Engineer: The target is barrier-to-autointegration factor 1 from Rhabditida nematodes, and the binder is a nanobody.

Target sequence: MTSTSVKHREFVSEPMGEKEVTAVAGIGPTYGEKLSKAGFDKAYVLFGQFLLLKKEKELFVDWLKEVAGVSSNHALSAYNCLNEWSEQYI

Starting nanobody: EVQLLESGGGEVQPGGSLRLSCAASGFTDPILASSWYRQAPGKQREWVSVILLKGRIFYAESVKGRFTISRDNAKNTLYLQMSSLRAEDTAVYYCAKLVETPSGKHDNYWGQGTLVTVKP

Predicted complex (target, then binder):
Amino acid sequence: MTSTSVKHREFVSEPMGEKEVTAVAGIGPTYGEKLSKAGFDKAYVLFGQFLLLKKEKELFVDWLKEVAGVSSNHALSAYNCLNEWSEQYI
Amino acid sequence: EVQLLESGGGEVQPGGSLRLSCAASGFTDPILASSWYRQAPGKQREWVSVILLKGRIFYAESVKGRFTISRDNAKNTLYLQMSSLRAEDTAVYYCAKLVETPSGKHDNYWGQGTLVTVKP
């Protein structure tokens, strides 16, 4: 399962820096606004939550659905994006 | 047996400083990330800072410029230097370490926490 978007490839190609949460694949303006209101406005804040949830796919996907109503497909995209970034840069 | 023990919490006045320590022992798996989280009464646990295996560091916006994470690998100790403390920093602070197990799965180990109280 290696379907990736341009957004995904761009995110994982460099250190995360100060990128907005909407730079993460699967997180568009609507989901990004909901996440920002919940305190997750930067990609690195979302990454902190990803680590809290042990890099575990099911936990992270379920959390995104709960906090911001992210659909399963978009939540999986965000998981895969952060997970691939972590394997390159941790 | 894996253990994480936080220390250094206490009461301070606004604008004060504290240094938290997290002493680690018993780890046999690679540690991918070492983090500080905090939890105020009645609130969800909040990420504060992380130092990754290769040394990359991130801070929550609310603490950036005031808190500094560091580690001393010789002592197996993670630190959080906190300055310019505010009432909203009052919380129990936890260290956490993310490891990769031999099966390739991941797990977090947590300390029991140390209380930081910033008096109004």
């Amino acid at each position: 399962m290696t379907s990736t978007s341009v957004k995904h490839r761009e995110f994982v190609s460099e250190p995360m820096g100060e990128k907005e949460v909407t730079a993460v694949a699967g997180i568009g303006p609507t989901y990004g606004e909901k996440l920002s209101k919940a305190g997750f406005d930067k990609a690195y804040v979302l990454f902190g939550q990803f680590l809290l949830l042990k890099k575990e796919k099911e936990l992270f996907v379920d959390w995104l659905k709960e906090v911001a109503g992210v659909s399963s497909n978009h939540a999986l995209s965000a998981y895969n994006c952060l997970n691939e970034w972590s394997e390159q840069y941790i | 047996e894996v253990q994480l023990l936080e220390s250094g919490g206490g009461e301070v006045q606004p604008g004060g400083s504290l240094r938290l320590s997290c002493a680690a022992s018993g780890f046999t798996d690679p540690i991918l990330a070492s983090s500080w989280y905090r939890q105020a009464p009645g609130k969800q646990r909040e990420w504060v800072s992380v130092i990754l295996l290769k040394g990359r560091i991130f801070y929550a916006e609310s603490v950036k410029g005031r808190f500094t994470i560091s580690r001393d690998n010789a002592k197996n100790t993670l630190y959080l230097q906190m300055s310019s403390l505010r009432a909203e920093d009052t919380a129990v602070y936890y260290c956490a370490k993310l490891v990769e197990t031999p099966s390739g799965k991941h797990d977090n180990y947590w300390g029991q926490g140390t209380l930081v109280t910033v008096k109004p």

Where do they meet?

Analyst: On a patch of target helices and loops that includes Tyr44, Phe47, Leu51, Trp85, Lys54, Lys55 and the terminal Ile90. Numbering is sequential along each chain, not an antibody scheme. All structures and binding effects here are predictions, not experimental findings.

Engineer: Does the mutant with methionine in place of Leu32, in CDR1, lose affinity?

Analyst: No, predicted affinity is preserved. Either hydrophobic side chain rests against target Ile90, while binder Leu53 trades its packing on that residue for a backbone hydrogen bond. The starting nanobody remains the working design.

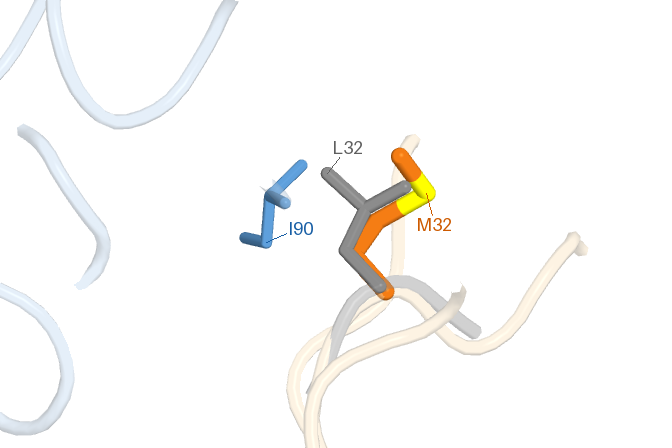
Methionine in place of Leu32 near target Ile90, with the old side chain gray, the new one orange and the target blue. Throughout, dashed lines are the polar contacts of just the one model drawn; some don't hold up in repeat predictions, and the text doesn't count them.

Engineer: Would glycine in place of Arg56, in CDR2, tighten or loosen the grip?

Analyst: Neither, by prediction, so arginine stays. Its contacts with target Pro15 and Trp85 disappear, which suggests they contribute little overall.

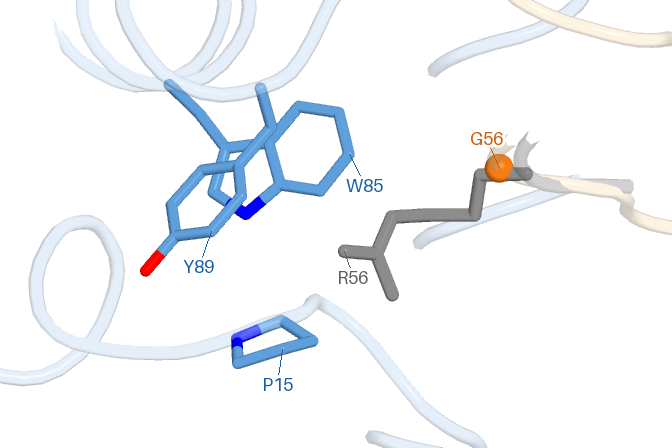
Glycine in place of Arg56, with target Pro15, Trp85 and Tyr89.

Engineer: With aspartate in place of His106, in CDR3, is the mutant stronger or weaker than the working design?

Analyst: Far weaker, as modelled. Histidine lies against target Lys55. An acid might seem suited to a lysine, but the mutant has no reliable binding pose, so contacts cannot explain the loss.

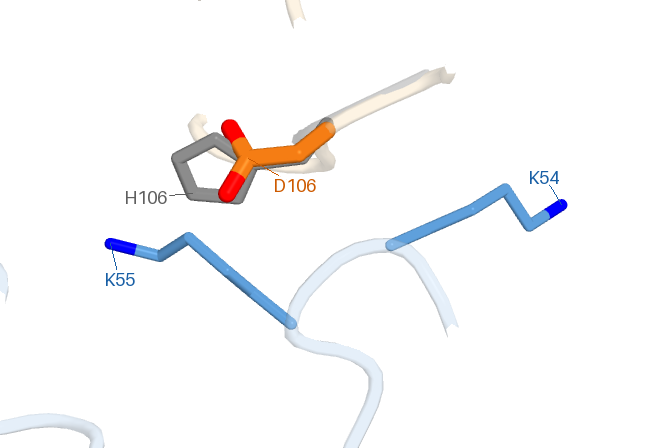
Aspartate in place of His106, overlaid on the earlier pose, with target Lys54 and Lys55.

Engineer: Rate isoleucine in place of Leu98, in CDR3: helps, hurts or neutral?

Analyst: It hurts predicted binding badly. Leucine leans on target Lys54 and Lys55, whereas the mutant cannot be placed with confidence. Branching next to the backbone may fit poorly here.

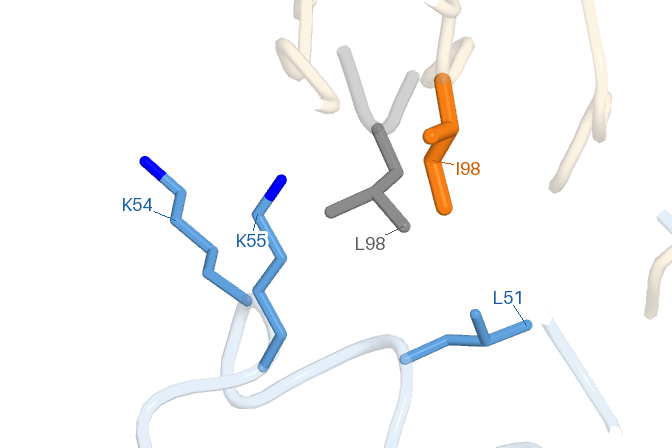
Isoleucine in place of Leu98, with target Leu51, Lys54 and Lys55.

Engineer: Do asparagine in place of Arg56 and glutamate in place of Asp107 make a weaker binder?

Analyst: No, predicted binding is about unchanged, and neither is kept. Asparagine exchanges packing on target Pro15 and Trp85 for a hydrogen bond to the backbone of target Tyr89. At CDR3 position 107, either acid only grazes target Lys54.

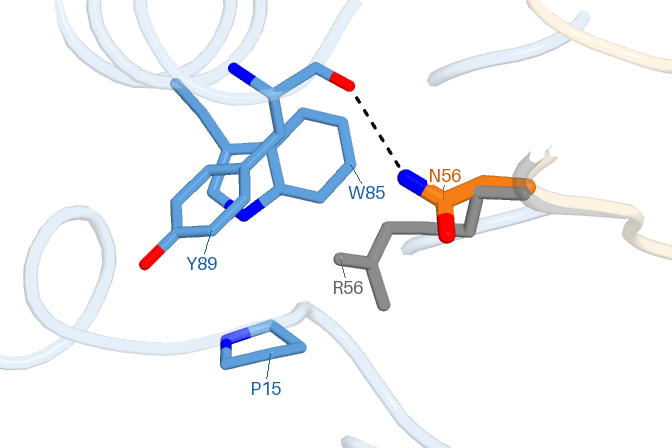
Asparagine in place of Arg56, with target Pro15, Trp85 and Tyr89.

Engineer: Is affinity lost with isoleucine in place of Val50 and phenylalanine in place of Leu98?

Analyst: No, predicted affinity rises, and both enter the working design. The larger ring keeps the contacts with target Lys54 and Lys55 and also reaches the target's hydrophobic Leu51 and Ile90. CDR2 position 50 only brushes target Leu51 either way, and framework contacts with target Gly48 drop out. The ring is the likelier contributor, but this pair cannot separate the two.

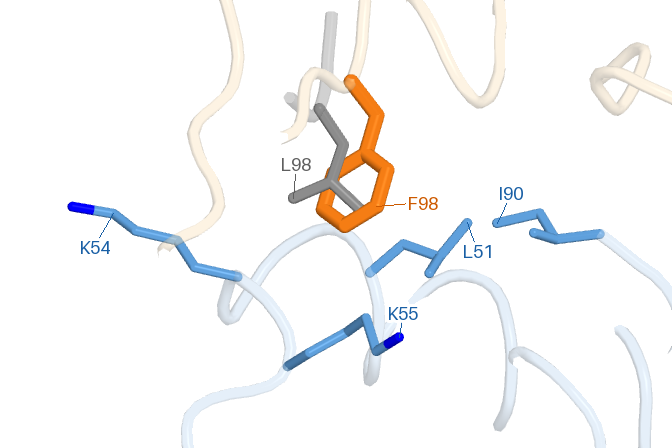
Phenylalanine in place of Leu98, with target Leu51, Lys54, Lys55 and Ile90.

Engineer: Would tyrosine in place of Thr101, in CDR3, tighten or loosen the grip?

Analyst: Tighten it, by prediction, so it joins the working design. Neither residue has a lasting contact with the target, so the contacts leave this gain unexplained.

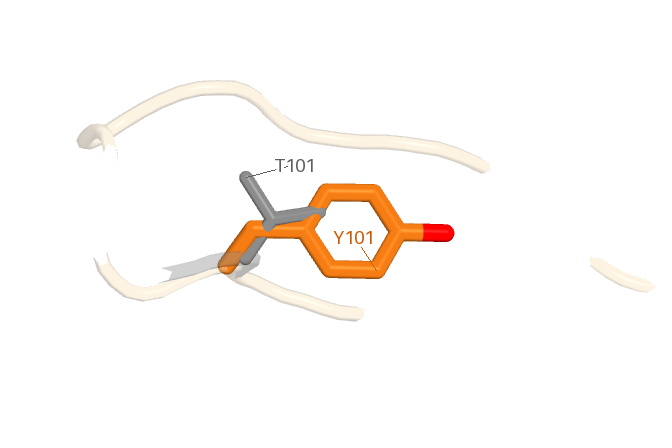
Tyrosine in place of Thr101, with no target residue close enough to draw.

Engineer: Is the mutant with isoleucine in place of Leu32 and glycine in place of Ala33 stronger or weaker?

Analyst: Much weaker, as computed. Position 32 still meets target Ile90, but glycine gives up alanine's light touch on target Leu51. Binder Phe98 also leaves target Lys54, Lys55 and Ile90 and picks up target Leu52. These CDR1 residues may help seat the ring, though neither replacement can be blamed alone.

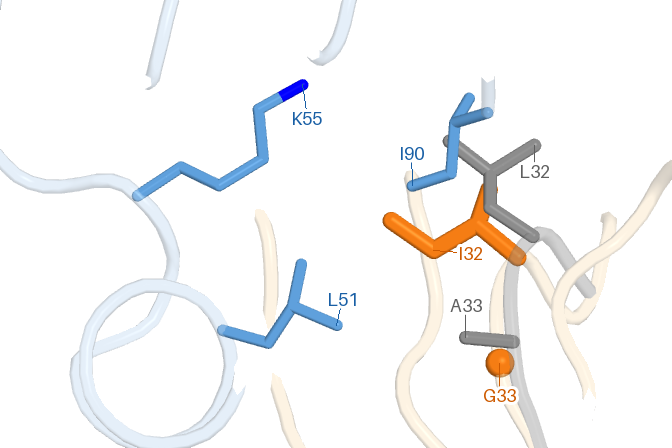
Isoleucine in place of Leu32 and glycine in place of Ala33, with target Leu51, Lys55 and Ile90.

Engineer: Does tryptophan in place of the binder's Lys54, in CDR2, help or hurt?

Analyst: It hurts predicted binding severely. The lysine residue packs against target Ile90 and hydrogen-bonds to the backbones of target Gln88 and Ile90. No dependable pose emerges with tryptophan, whose bulk may disrupt that close pairing.

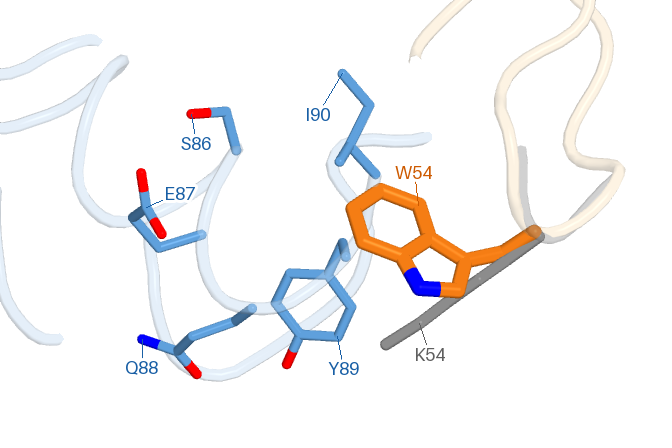
Tryptophan in place of binder Lys54, overlaid on the earlier pose, with target Gln88, Tyr89 and Ile90.

Engineer: Does isoleucine in place of the binder's Leu52, also in CDR2, make it weaker?

Analyst: Yes, far weaker in the predictions. Leucine nestles among target Phe47, Trp85 and Ile90, while isoleucine only skims target Tyr89 and Ile90. The pose shifts, and binder Leu53 and Lys54 lose their backbone bonds to target Ile90. Shape seems to matter here as well as hydrophobicity.

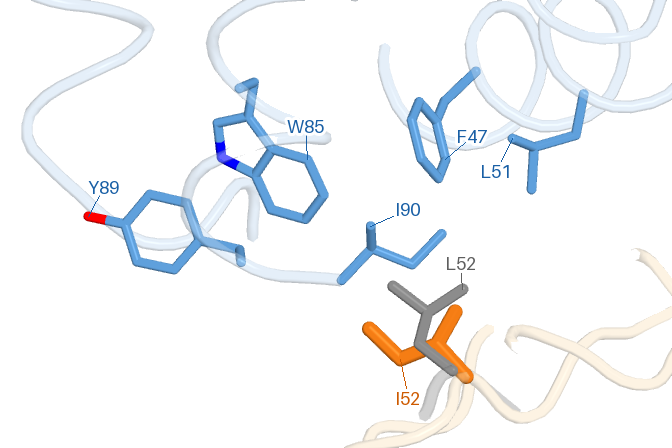
Isoleucine in place of binder Leu52, with target Phe47, Trp85, Tyr89 and Ile90.

Engineer: Does the mutant with phenylalanine in place of Ala33 and histidine in place of Phe58 lose affinity?

Analyst: Yes, predicted affinity falls steeply, and the pose becomes uncertain. Ala33 sits at the edge of target Leu51, and Phe58, in CDR2, covers target Met16 and Tyr44. Crowding at the first position, polarity at the second, or both could be responsible.

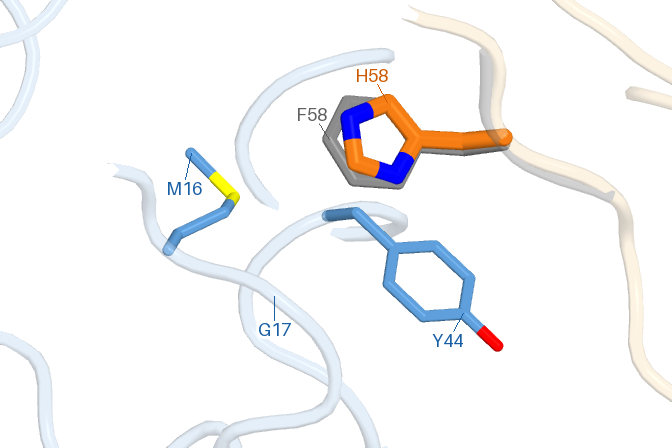
Histidine in place of Phe58, overlaid on the earlier pose, with target Met16, Gly17 and Tyr44.

Engineer: Would glutamine in place of Phe98 tighten or loosen the grip?

Analyst: Loosen it greatly, as modelled, leaving no trustworthy pose. A polar amide probably cannot stand in for a ring spanning target Leu51, Lys54, Lys55 and Ile90.

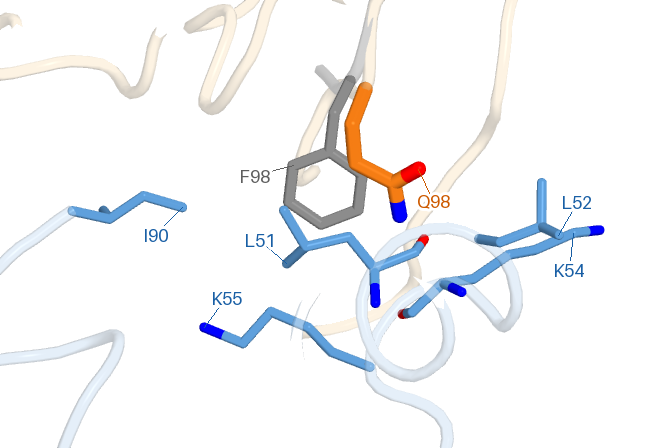
Glutamine in place of Phe98, overlaid on the earlier pose, with target Leu51, Lys54, Lys55 and Ile90.

Engineer: With isoleucine in place of Arg56, is the mutant stronger or weaker?

Analyst: Stronger, by prediction, and it becomes the working design. Isoleucine keeps contact with target Trp85 and swaps target Pro15 for Tyr89. A nonpolar side chain plausibly suits these two aromatics, offering packing that glycine and asparagine lack.

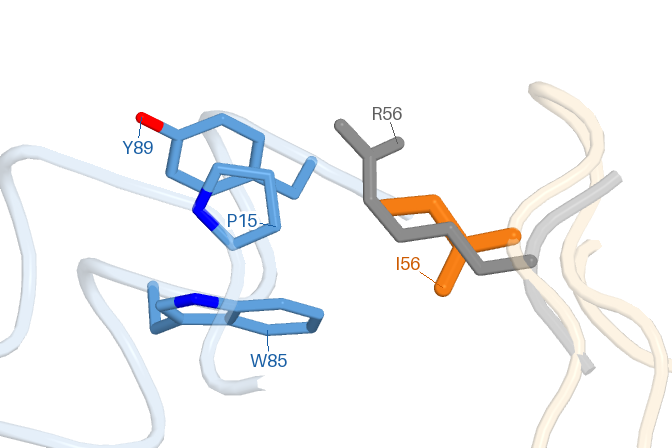
Isoleucine in place of Arg56, with target Pro15, Trp85 and Tyr89.

Engineer: Rate leucine back in place of Phe98: helps, hurts or neutral?

Analyst: It hurts predicted binding. Leucine holds target Lys54 and Lys55 but misses target Leu51 and Ile90, and binder Asp107 loses a salt bridge to target Lys54. New packing by binder Tyr37, Trp47 and Ile50 does not compensate. Since Ile50 is present in both designs, this isolates a benefit from phenylalanine.

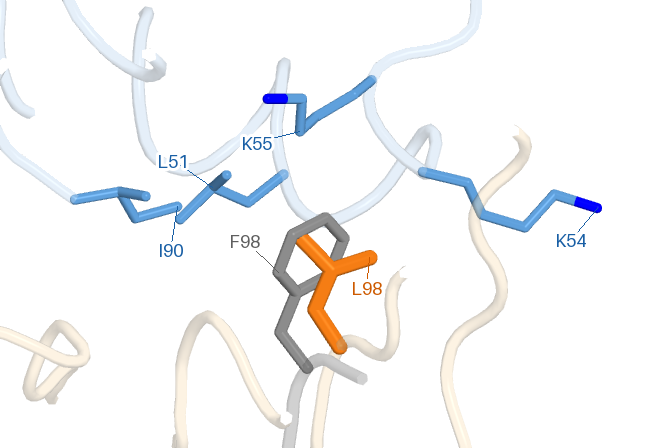
Leucine in place of Phe98, with target Leu51, Lys54, Lys55 and Ile90.

Engineer: Do tyrosines in place of both Phe98 and His106 make a weaker binder?

Analyst: Yes, far weaker, as computed. Tyr106 retains histidine's contacts with target Lys54 and Lys55, but Tyr98 keeps only target Leu51, whose backbone loses its bond to binder Asn108. The added hydroxyl at 98 may fit badly, though the two replacements are not separated.

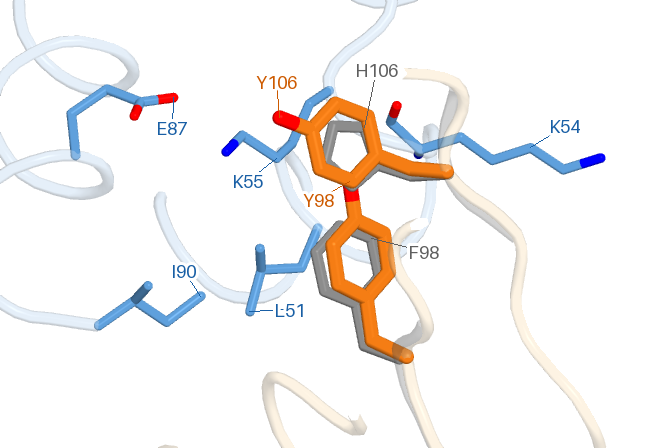
Tyrosines in place of Phe98 and His106, with target Leu51, Lys54, Lys55 and Ile90.

Engineer: Is affinity lost with phenylalanine in place of Tyr59, in CDR2?

Analyst: No, predicted affinity holds, and tyrosine stays. Both residues hydrogen-bond to target Tyr44 through their own backbone, so the hydroxyl at 59 appears dispensable.

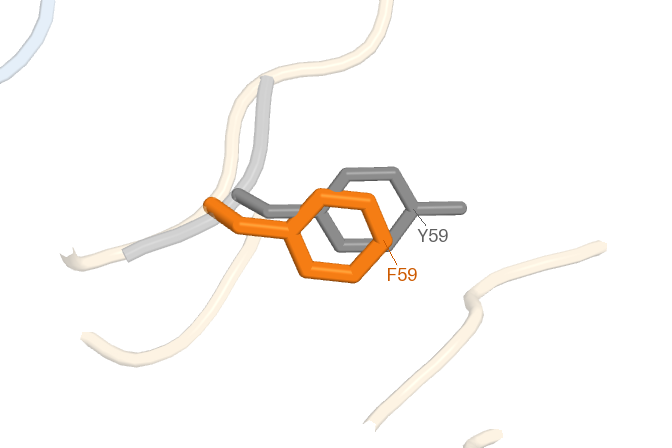
Phenylalanine in place of Tyr59, with no target residue close enough to draw.

Engineer: Would phenylalanine in place of Ile56 tighten or loosen the grip?

Analyst: Neither is expected, so isoleucine stays. The ring keeps target Tyr89 and trades target Trp85 for Pro15, while binder Phe58 loses target Met16. Hydrophobic contact with Tyr89 may be the useful feature the two share.

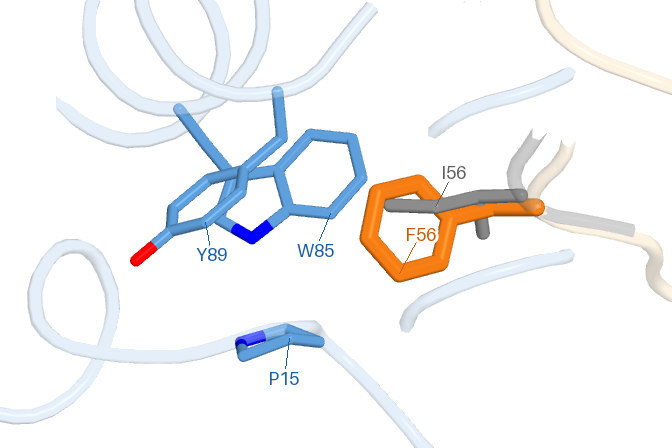
Phenylalanine in place of Ile56, with target Pro15, Trp85 and Tyr89.

Engineer: Is the mutant with glutamine in place of Ala33 stronger or weaker?

Analyst: Far weaker in the predictions, with no convincing pose. Alanine only just reaches target Leu51, but there may be little room around it for a longer, polar side chain.

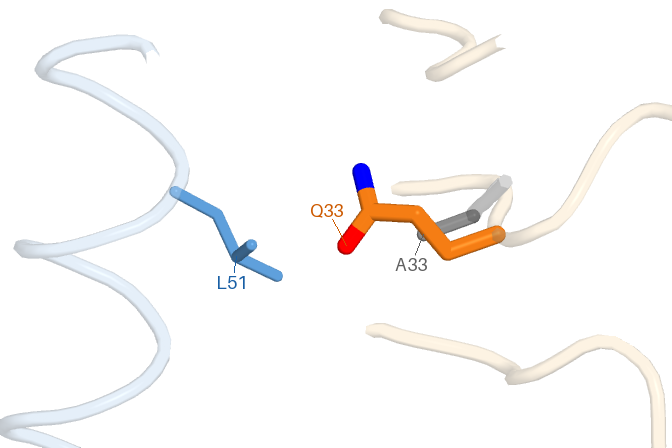
Glutamine in place of Ala33, with target Leu51.

Engineer: Which design comes out best overall?

Analyst: The one carrying Ile50, Ile56, Phe98 and Tyr101. It is predicted to bind far better than the start, with a confidently modelled interface.

Its sequence: EVQLLESGGGEVQPGGSLRLSCAASGFTDPILASSWYRQAPGKQREWVSIILLKGIIFYAESVKGRFTISRDNAKNTLYLQMSSLRAEDTAVYYCAKFVEYPSGKHDNYWGQGTLVTVKP

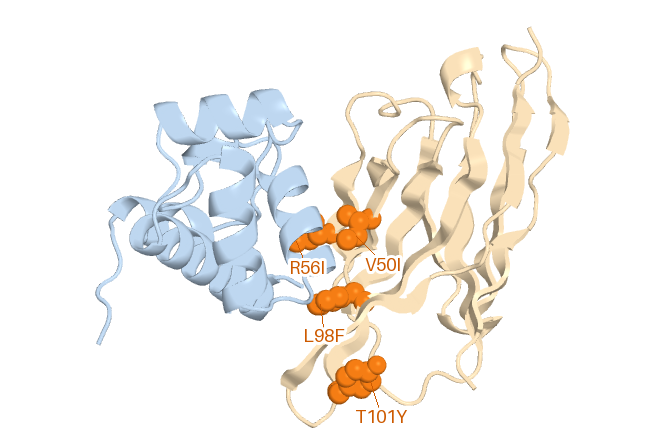
The final complex, with the target pale blue, the binder pale orange and side chains that differ from the start as orange spheres.

Engineer: What does this target want from a binder?

Analyst: The predictions favor well-shaped hydrophobic packing around its C-terminus. That means phenylalanine at binder position 98, reaching target Leu51, Lys54, Lys55 and Ile90; leucine at 52, against target Phe47, Trp85 and Ile90; and isoleucine or phenylalanine at 56, against target Tyr89. They also favor keeping the CDR2 backbone bonds to target Ile90, a small alanine at 33, histidine at 106 and, for unclear reasons, tyrosine at 101. Binder Phe58 covers target Met16 and Tyr44, while binder Lys64, Lys105 and Asp107 form salt bridges with target Glu18, Glu56 and Lys54.

In the binder, the predictions argue against isoleucine at 52 or 98, glutamine at 33 or 98, tryptophan at 54 and aspartate at 106.